# Designing a minibinder against a TonB C-terminal domain

An exposed strand edge poses a chemical problem: a binder must replace the water around its backbone while accommodating the charged and oily side chains nearby. The target here, a TonB C-terminal domain-containing protein from Betaproteobacteria, presented such an edge. All structures and binding outcomes described below were computed, not measured.

Target sequence: MLYAEAWARKIQLNMTFDMVREAAQKPHTDPLVTVAIRSDGSVESVTFVRPSGVPELDAAIRRIVQSQAPYPPFPPGLARDYDVVEIRRTWFFDMAVRLY

Starting 66-residue minibinder: MYTVEIEDEDGNVTTLEFPAAEIFGNDDFFSRLARELGLEPGAWYYVRISNPDEPRSIDRRLRVRQ

Folding the sequences together gives this model.
Amino acid sequence: MLYAEAWARKIQLNMTFDMVREAAQKPHTDPLVTVAIRSDGSVESVTFVRPSGVPELDAAIRRIVQSQAPYPPFPPGLARDYDVVEIRRTWFFDMAVRLY
Amino acid sequence: MYTVEIEDEDGNVTTLEFPAAEIFGNDDFFSRLARELGLEPGAWYYVRISNPDEPRSIDRRLRVRQ
């Protein structure tokens, strides 16, 4: 399993919808979020390519990502030549947090 | 066979093909790309991995170590 896929799975498995429930009930777009992860598993940045339009929801997304840091460090086959991976996903808040 | 597209900061795209086992069955695939393509230290590359039989590509942007 590639690093970015494992990262997205961790977010989905470790989330409770309760963290975002009230904010996600407001009309919003499905935000497109780039998370930059350093080779040591720390978060370099969280960037909203397309924000949700609901500041409280966007703040919750930042909190979700930061609260689960540090992430696993890069495996040797990635760490040897790369120091940052950007993981860009659309976030959906239907009945649970899903990342695509 | 999966298509692997690598785009540099100037928009130049290199397109390669690999069987699934070489991408997903080997944890040094991305280091292989860096060495075989001579990727520039400190530069960013956009990598897309796709197969016509799958609805989604795997996309990521990677920075090569200084």

The binder's fourth strand paired with the target's backbone between Asp81 and Glu86, and its second helix lay against target Leu78 and Tyr82. Each candidate was made from, and compared with, the best design so far, called the template.

1. When I58L and R65Y were modeled, the complex was greatly destabilized. Binder Ile58 had touched target Leu2, while Arg65, just past the fourth strand, had hydrogen-bonded to target Ser39, Ala79 and Asp81. Tyrosine may have disrupted that network, but no reliable pose emerged to show it.

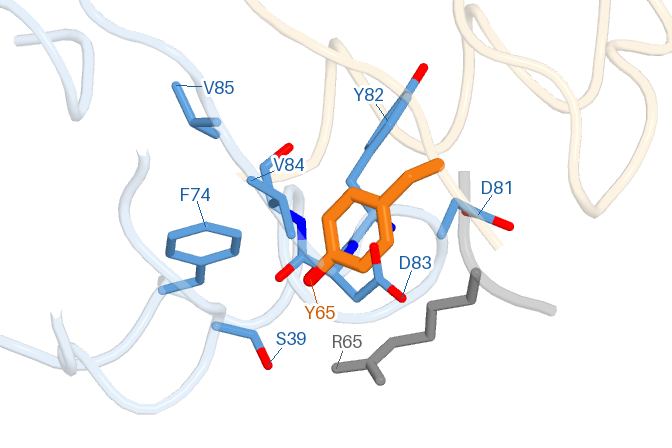
R65Y, overlaid on the earlier pose near target Ser39, Asp81 and Tyr82, with the old side chain gray, the new one orange and target residues blue. The close-ups each come from a single predicted structure, whose polar contacts are dashed; a bond that most other predictions lack is treated as absent in the text.

2. Once V64R and R65L were made, the predicted interaction was undermined. Binder position 64 traded contact with target Tyr82 for a salt bridge to Asp81. The binder's Leu65 kept its backbone bond but lost arginine's bonds to target Ser39 and Ala79. The new charge pair apparently could not repay these losses.

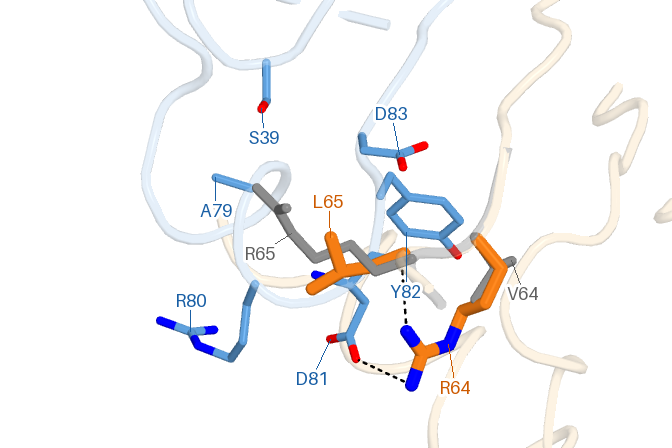
V64R and R65L beside target Ser39, Ala79, Asp81 and Tyr82.

3. Under L62E and R65A, the computed interface became far weaker. Binder Leu62, on the pairing strand, had rested against target Tyr82 and Val85. The candidate could not be placed with confidence, plausibly because glutamate brought charge to an oily patch while alanine removed side-chain hydrogen bonds.

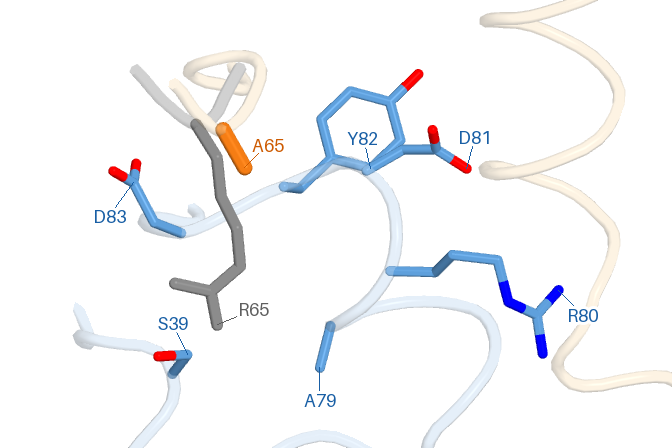
R65A near target Ser39, Ala79 and Asp81.

4. With S31V and V64L acquired, the complex was expected to be much less stable. Ser31, in the binder's second helix, had hydrogen-bonded to target Gly77 and Asp81. Valine lacks its hydroxyl, and leucine might have crowded target Tyr82, though neither idea could be checked without a dependable pose.

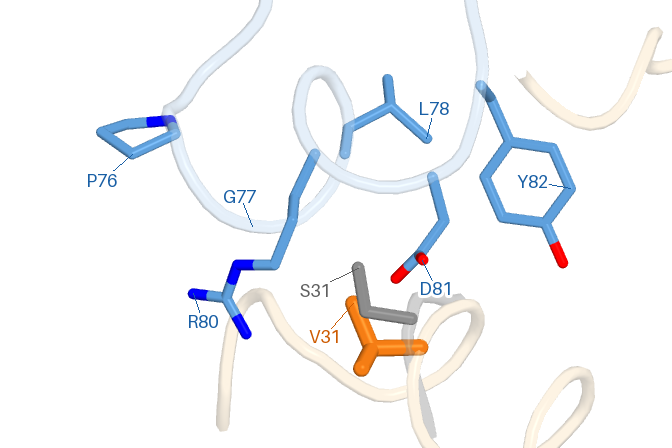
S31V near target Gly77, Asp81 and Tyr82.

5. Modeling F30N and R35H stabilized the complex. In the binder's second helix, Asn30 retained phenylalanine's contacts with target Leu78 and Tyr82. Histidine replaced a positive charge near target Arg80 and hydrogen-bonded to Asp81, suggesting that repulsion had given way to attraction. Binder Asp59 and Arg60 also gained contacts with target Arg89 and Val85, respectively. Both substitutions entered the template.

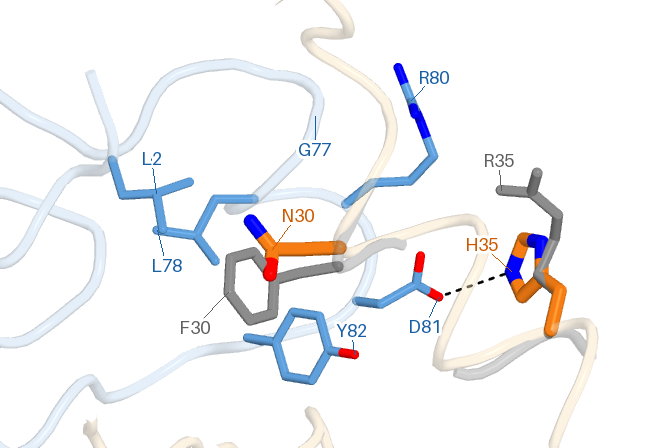
F30N and R35H facing target Leu78, Arg80, Asp81 and Tyr82.

6. Once E54L and R60Q were introduced, the predicted interaction stayed about the same. Binder loop position 54 made no lasting target contact in either form. On the strand, Gln60 touched target Ala4 where arginine had touched Val85, seemingly an even trade. The template was kept.

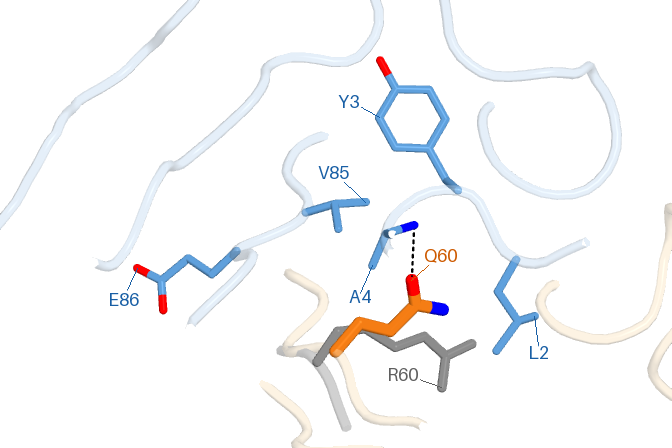
R60Q near target Ala4 and Val85.

7. Under N30V, S31Y and R60H, the modeled interface became weaker. Binder Tyr31 reached target Leu2, Tyr3, Leu78 and Tyr82 but gave up serine's bonds to Gly77 and Asp81. Binder Phe24, Val30 and Ala34 lost their contacts, and position 60 moved from target Val85 to Ala4. The bulky ring may have displaced more than it added.

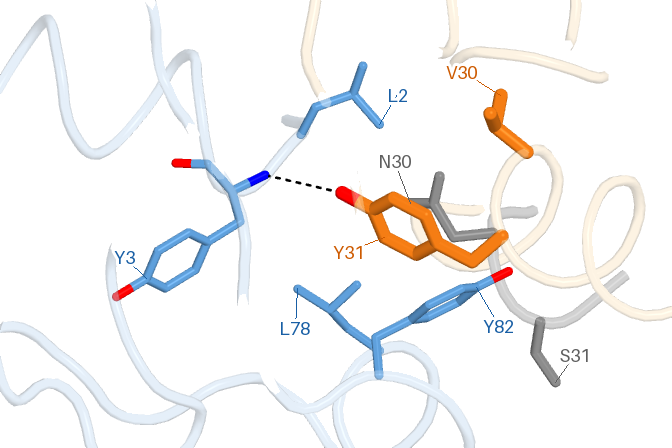
S31Y and N30V near target Leu2, Tyr3, Leu78 and Tyr82, with the old binder overlaid on the new pose.

8. With F24A and D28I in the binder, the complex was predicted to be far less stable. Trimming the first helix's Phe24 removed its contact with target Leu2, and replacing the loop's Asp28 ended a salt bridge to target Arg80. Neither replacement engaged the target steadily, so either loss could have mattered.

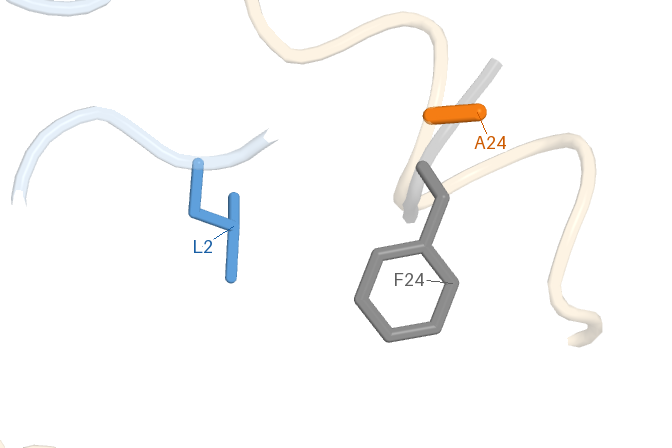
F24A beside target Leu2.

9. When L39T and V64L were modeled, the complex was severely destabilized. The binder's loop residue Leu39 and strand residue Val64 had both leaned on target Tyr82. No trustworthy pose remained, perhaps because a shorter polar side chain and a longer oily one spoiled the fit around that ring.

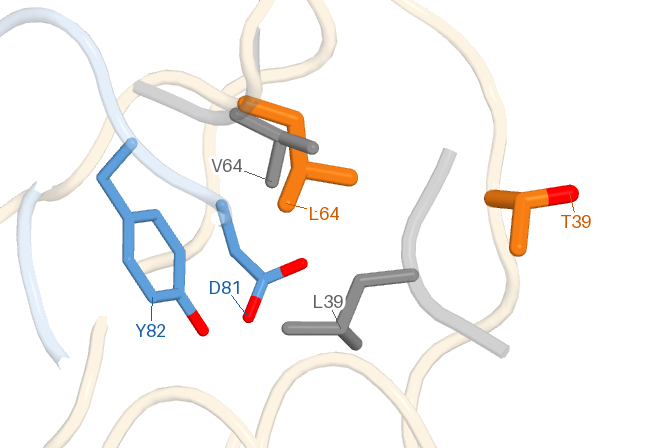
L39T and V64L near target Asp81 and Tyr82.

10. Once L62Y and R63Y were made, the computed interaction was badly undermined. Binder Arg63 had formed salt bridges with target Glu44 and Asp83, which neutral tyrosine cannot do. The other tyrosine may have been too large for leucine's place against target Tyr82 and Val85. The new arrangement was too uncertain to interpret.

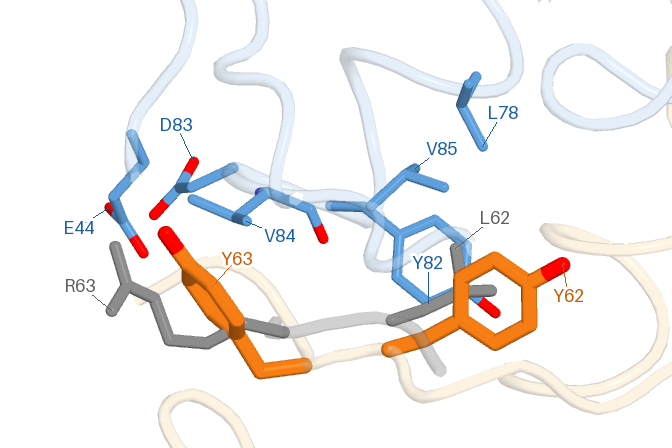
L62Y and R63Y near target Glu44, Tyr82, Asp83 and Val85.

11. Under L39F, A43R and R60Q, the predicted interface became stronger. Binder Phe39 kept the contact with target Tyr82, now with an aromatic surface, while Gln60 again reached target Ala4 and position 43 still lacked a steady partner. Contacts appeared at target Met1, Leu2 and Pro75 as some others faded. R60Q's neutral showing in candidate 6 made L39F a plausible but unproven cause. All three entered the template.

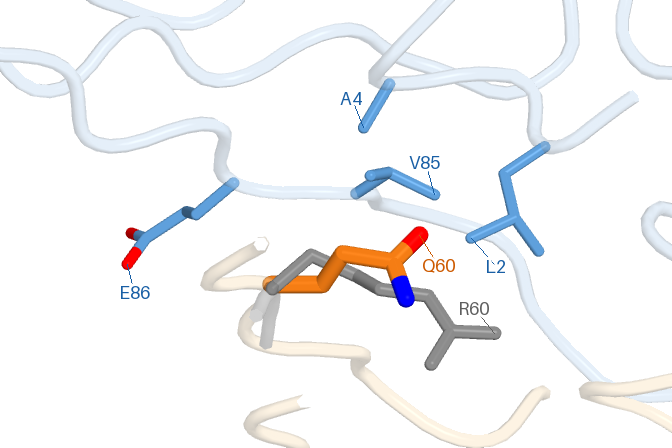
R60Q among target Leu2, Ala4, Val85 and Glu86.

12. With R61Q and L62F acquired, the complex was expected to be much less stable. Binder Arg61 had held target Glu86 through both backbone pairing and a salt bridge. In a shifted pose, Gln61 paired with target Arg88 instead, and binder Phe62 only grazed target Val85 and Glu86. Lost charge, added bulk or both probably misaligned the strand.

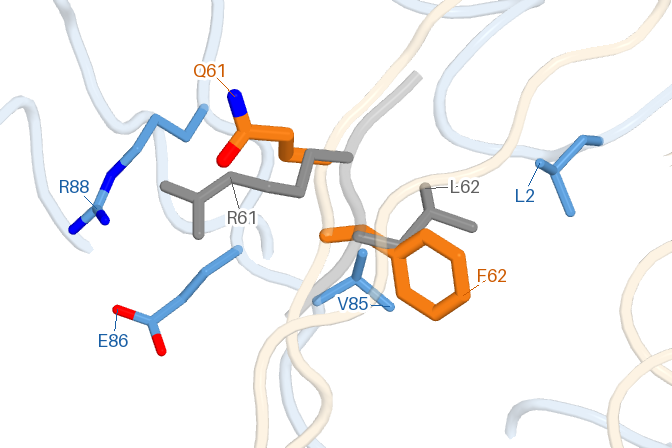
R61Q and L62F near target Val85, Glu86 and Arg88, with the old binder overlaid on the new pose.

13. When D28L and L62K were modeled, the complex was destabilized. Binder position 28 remained marginal, and neighboring Asp27 lost contact with target Pro75. Lysine still lay against target Tyr82 and Val85, its hydrocarbon stem perhaps imitating leucine at the cost of bringing charge to a nonpolar surface.

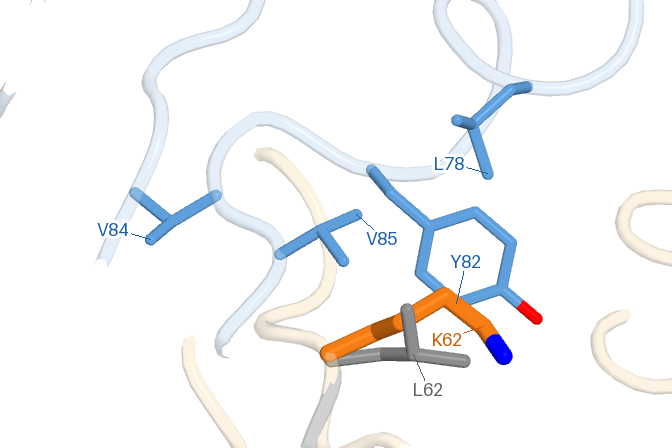
L62K against target Tyr82 and Val85.

14. Once N26Y and D28W were in place, the predicted interaction was roughly preserved. In this binder loop, Trp28 spread over target Pro76, Gly77 and Arg80, but position 26 lost its backbone bond to target Met1, and Asp27 left target Pro75. Gains and losses apparently canceled, and the template stood.

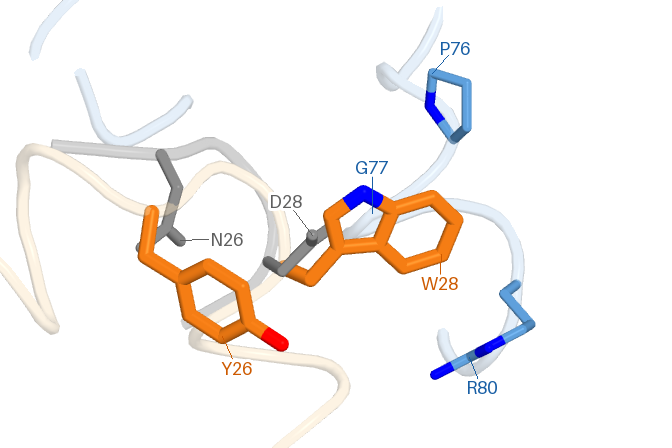
N26Y and D28W with target Pro76, Gly77 and Arg80.

15. Under Y46R and I58M, the computed interface became stronger. The binder's flexible Met58 kept isoleucine's contacts with target Leu2 and Glu5 and added Ala4. Binder Asp59 extended the backbone pairing to target Arg88, and Phe24 reached target Glu5. On the binder's third strand, Arg46 put a like charge near target Arg88, where tyrosine had made no steady contact, which did not explain the gain. Both substitutions entered the template.

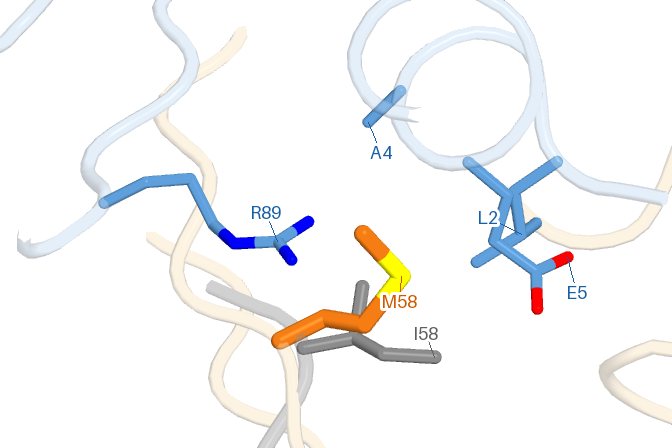
I58M near target Leu2, Ala4 and Glu5.

16. With F24H and R61E in the binder, the complex was predicted to be far less stable. Binder His24 only brushed target Met1, losing Leu2 and Glu5. The pose shifted, and binder Glu61 formed a backbone bond and salt bridge with target Arg88 in place of Glu86. Charge reversal may have pulled the strand out of register.

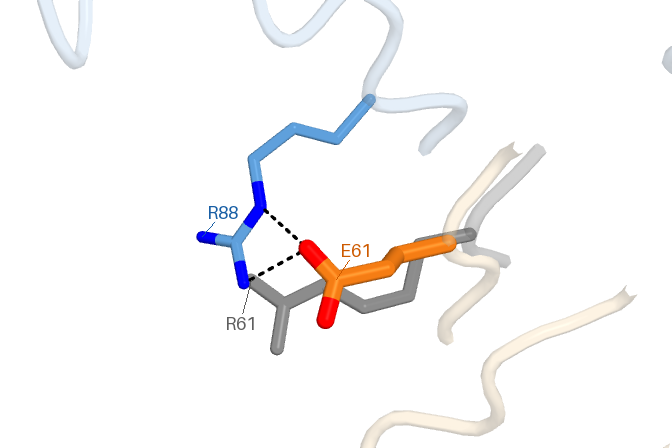
R61E beside target Arg88, with the old binder overlaid on the new pose.

The best design was candidate 15, carrying F30N, R35H, L39F, A43R, Y46R, I58M and R60Q. Its interface was modeled with confidence, and its predicted binding was far better than that of the starting design.

Final sequence: MYTVEIEDEDGNVTTLEFPAAEIFGNDDFNSRLAHELGFEPGRWYRVRISNPDEPRSMDQRLRVRQ

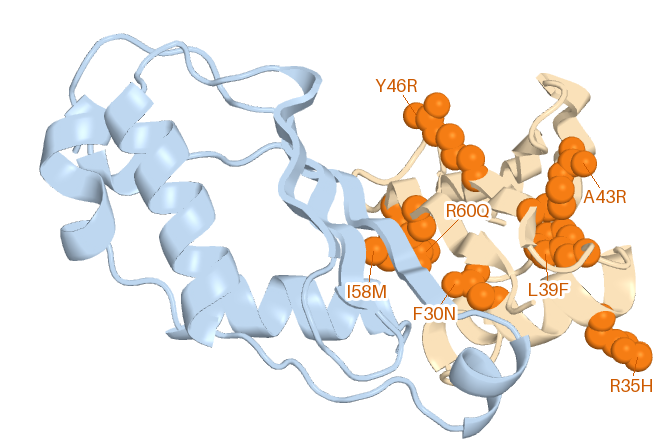
The final complex, with the target pale blue, the binder pale orange and side chains that differ from the start as orange spheres.

The predictions favored a binder strand paired along target Asp81 to Arg88, with charges matched to the target's. Binder Arg61 faced target Glu86, Arg63 met target Glu44 and Asp83, and Arg65 supplied hydrogen bonds to target Ser39 and Ala79. Around target Tyr82, they favored closely fitted nonpolar groups, namely binder Leu62, Val64 and Phe39. At the flanks, they favored hydrophobic binder residues at 24 and 58 against target Leu2, a small hydrogen-bonding residue at binder position 31, and less positive charge opposite target Arg80.

The models disfavored candidates that removed the binder's arginines at 61, 63 or 65, put charge or extra bulk at 62 or 64, or replaced Phe24 or Ser31. Because substitutions always came in groups, each of these preferences remained an inference.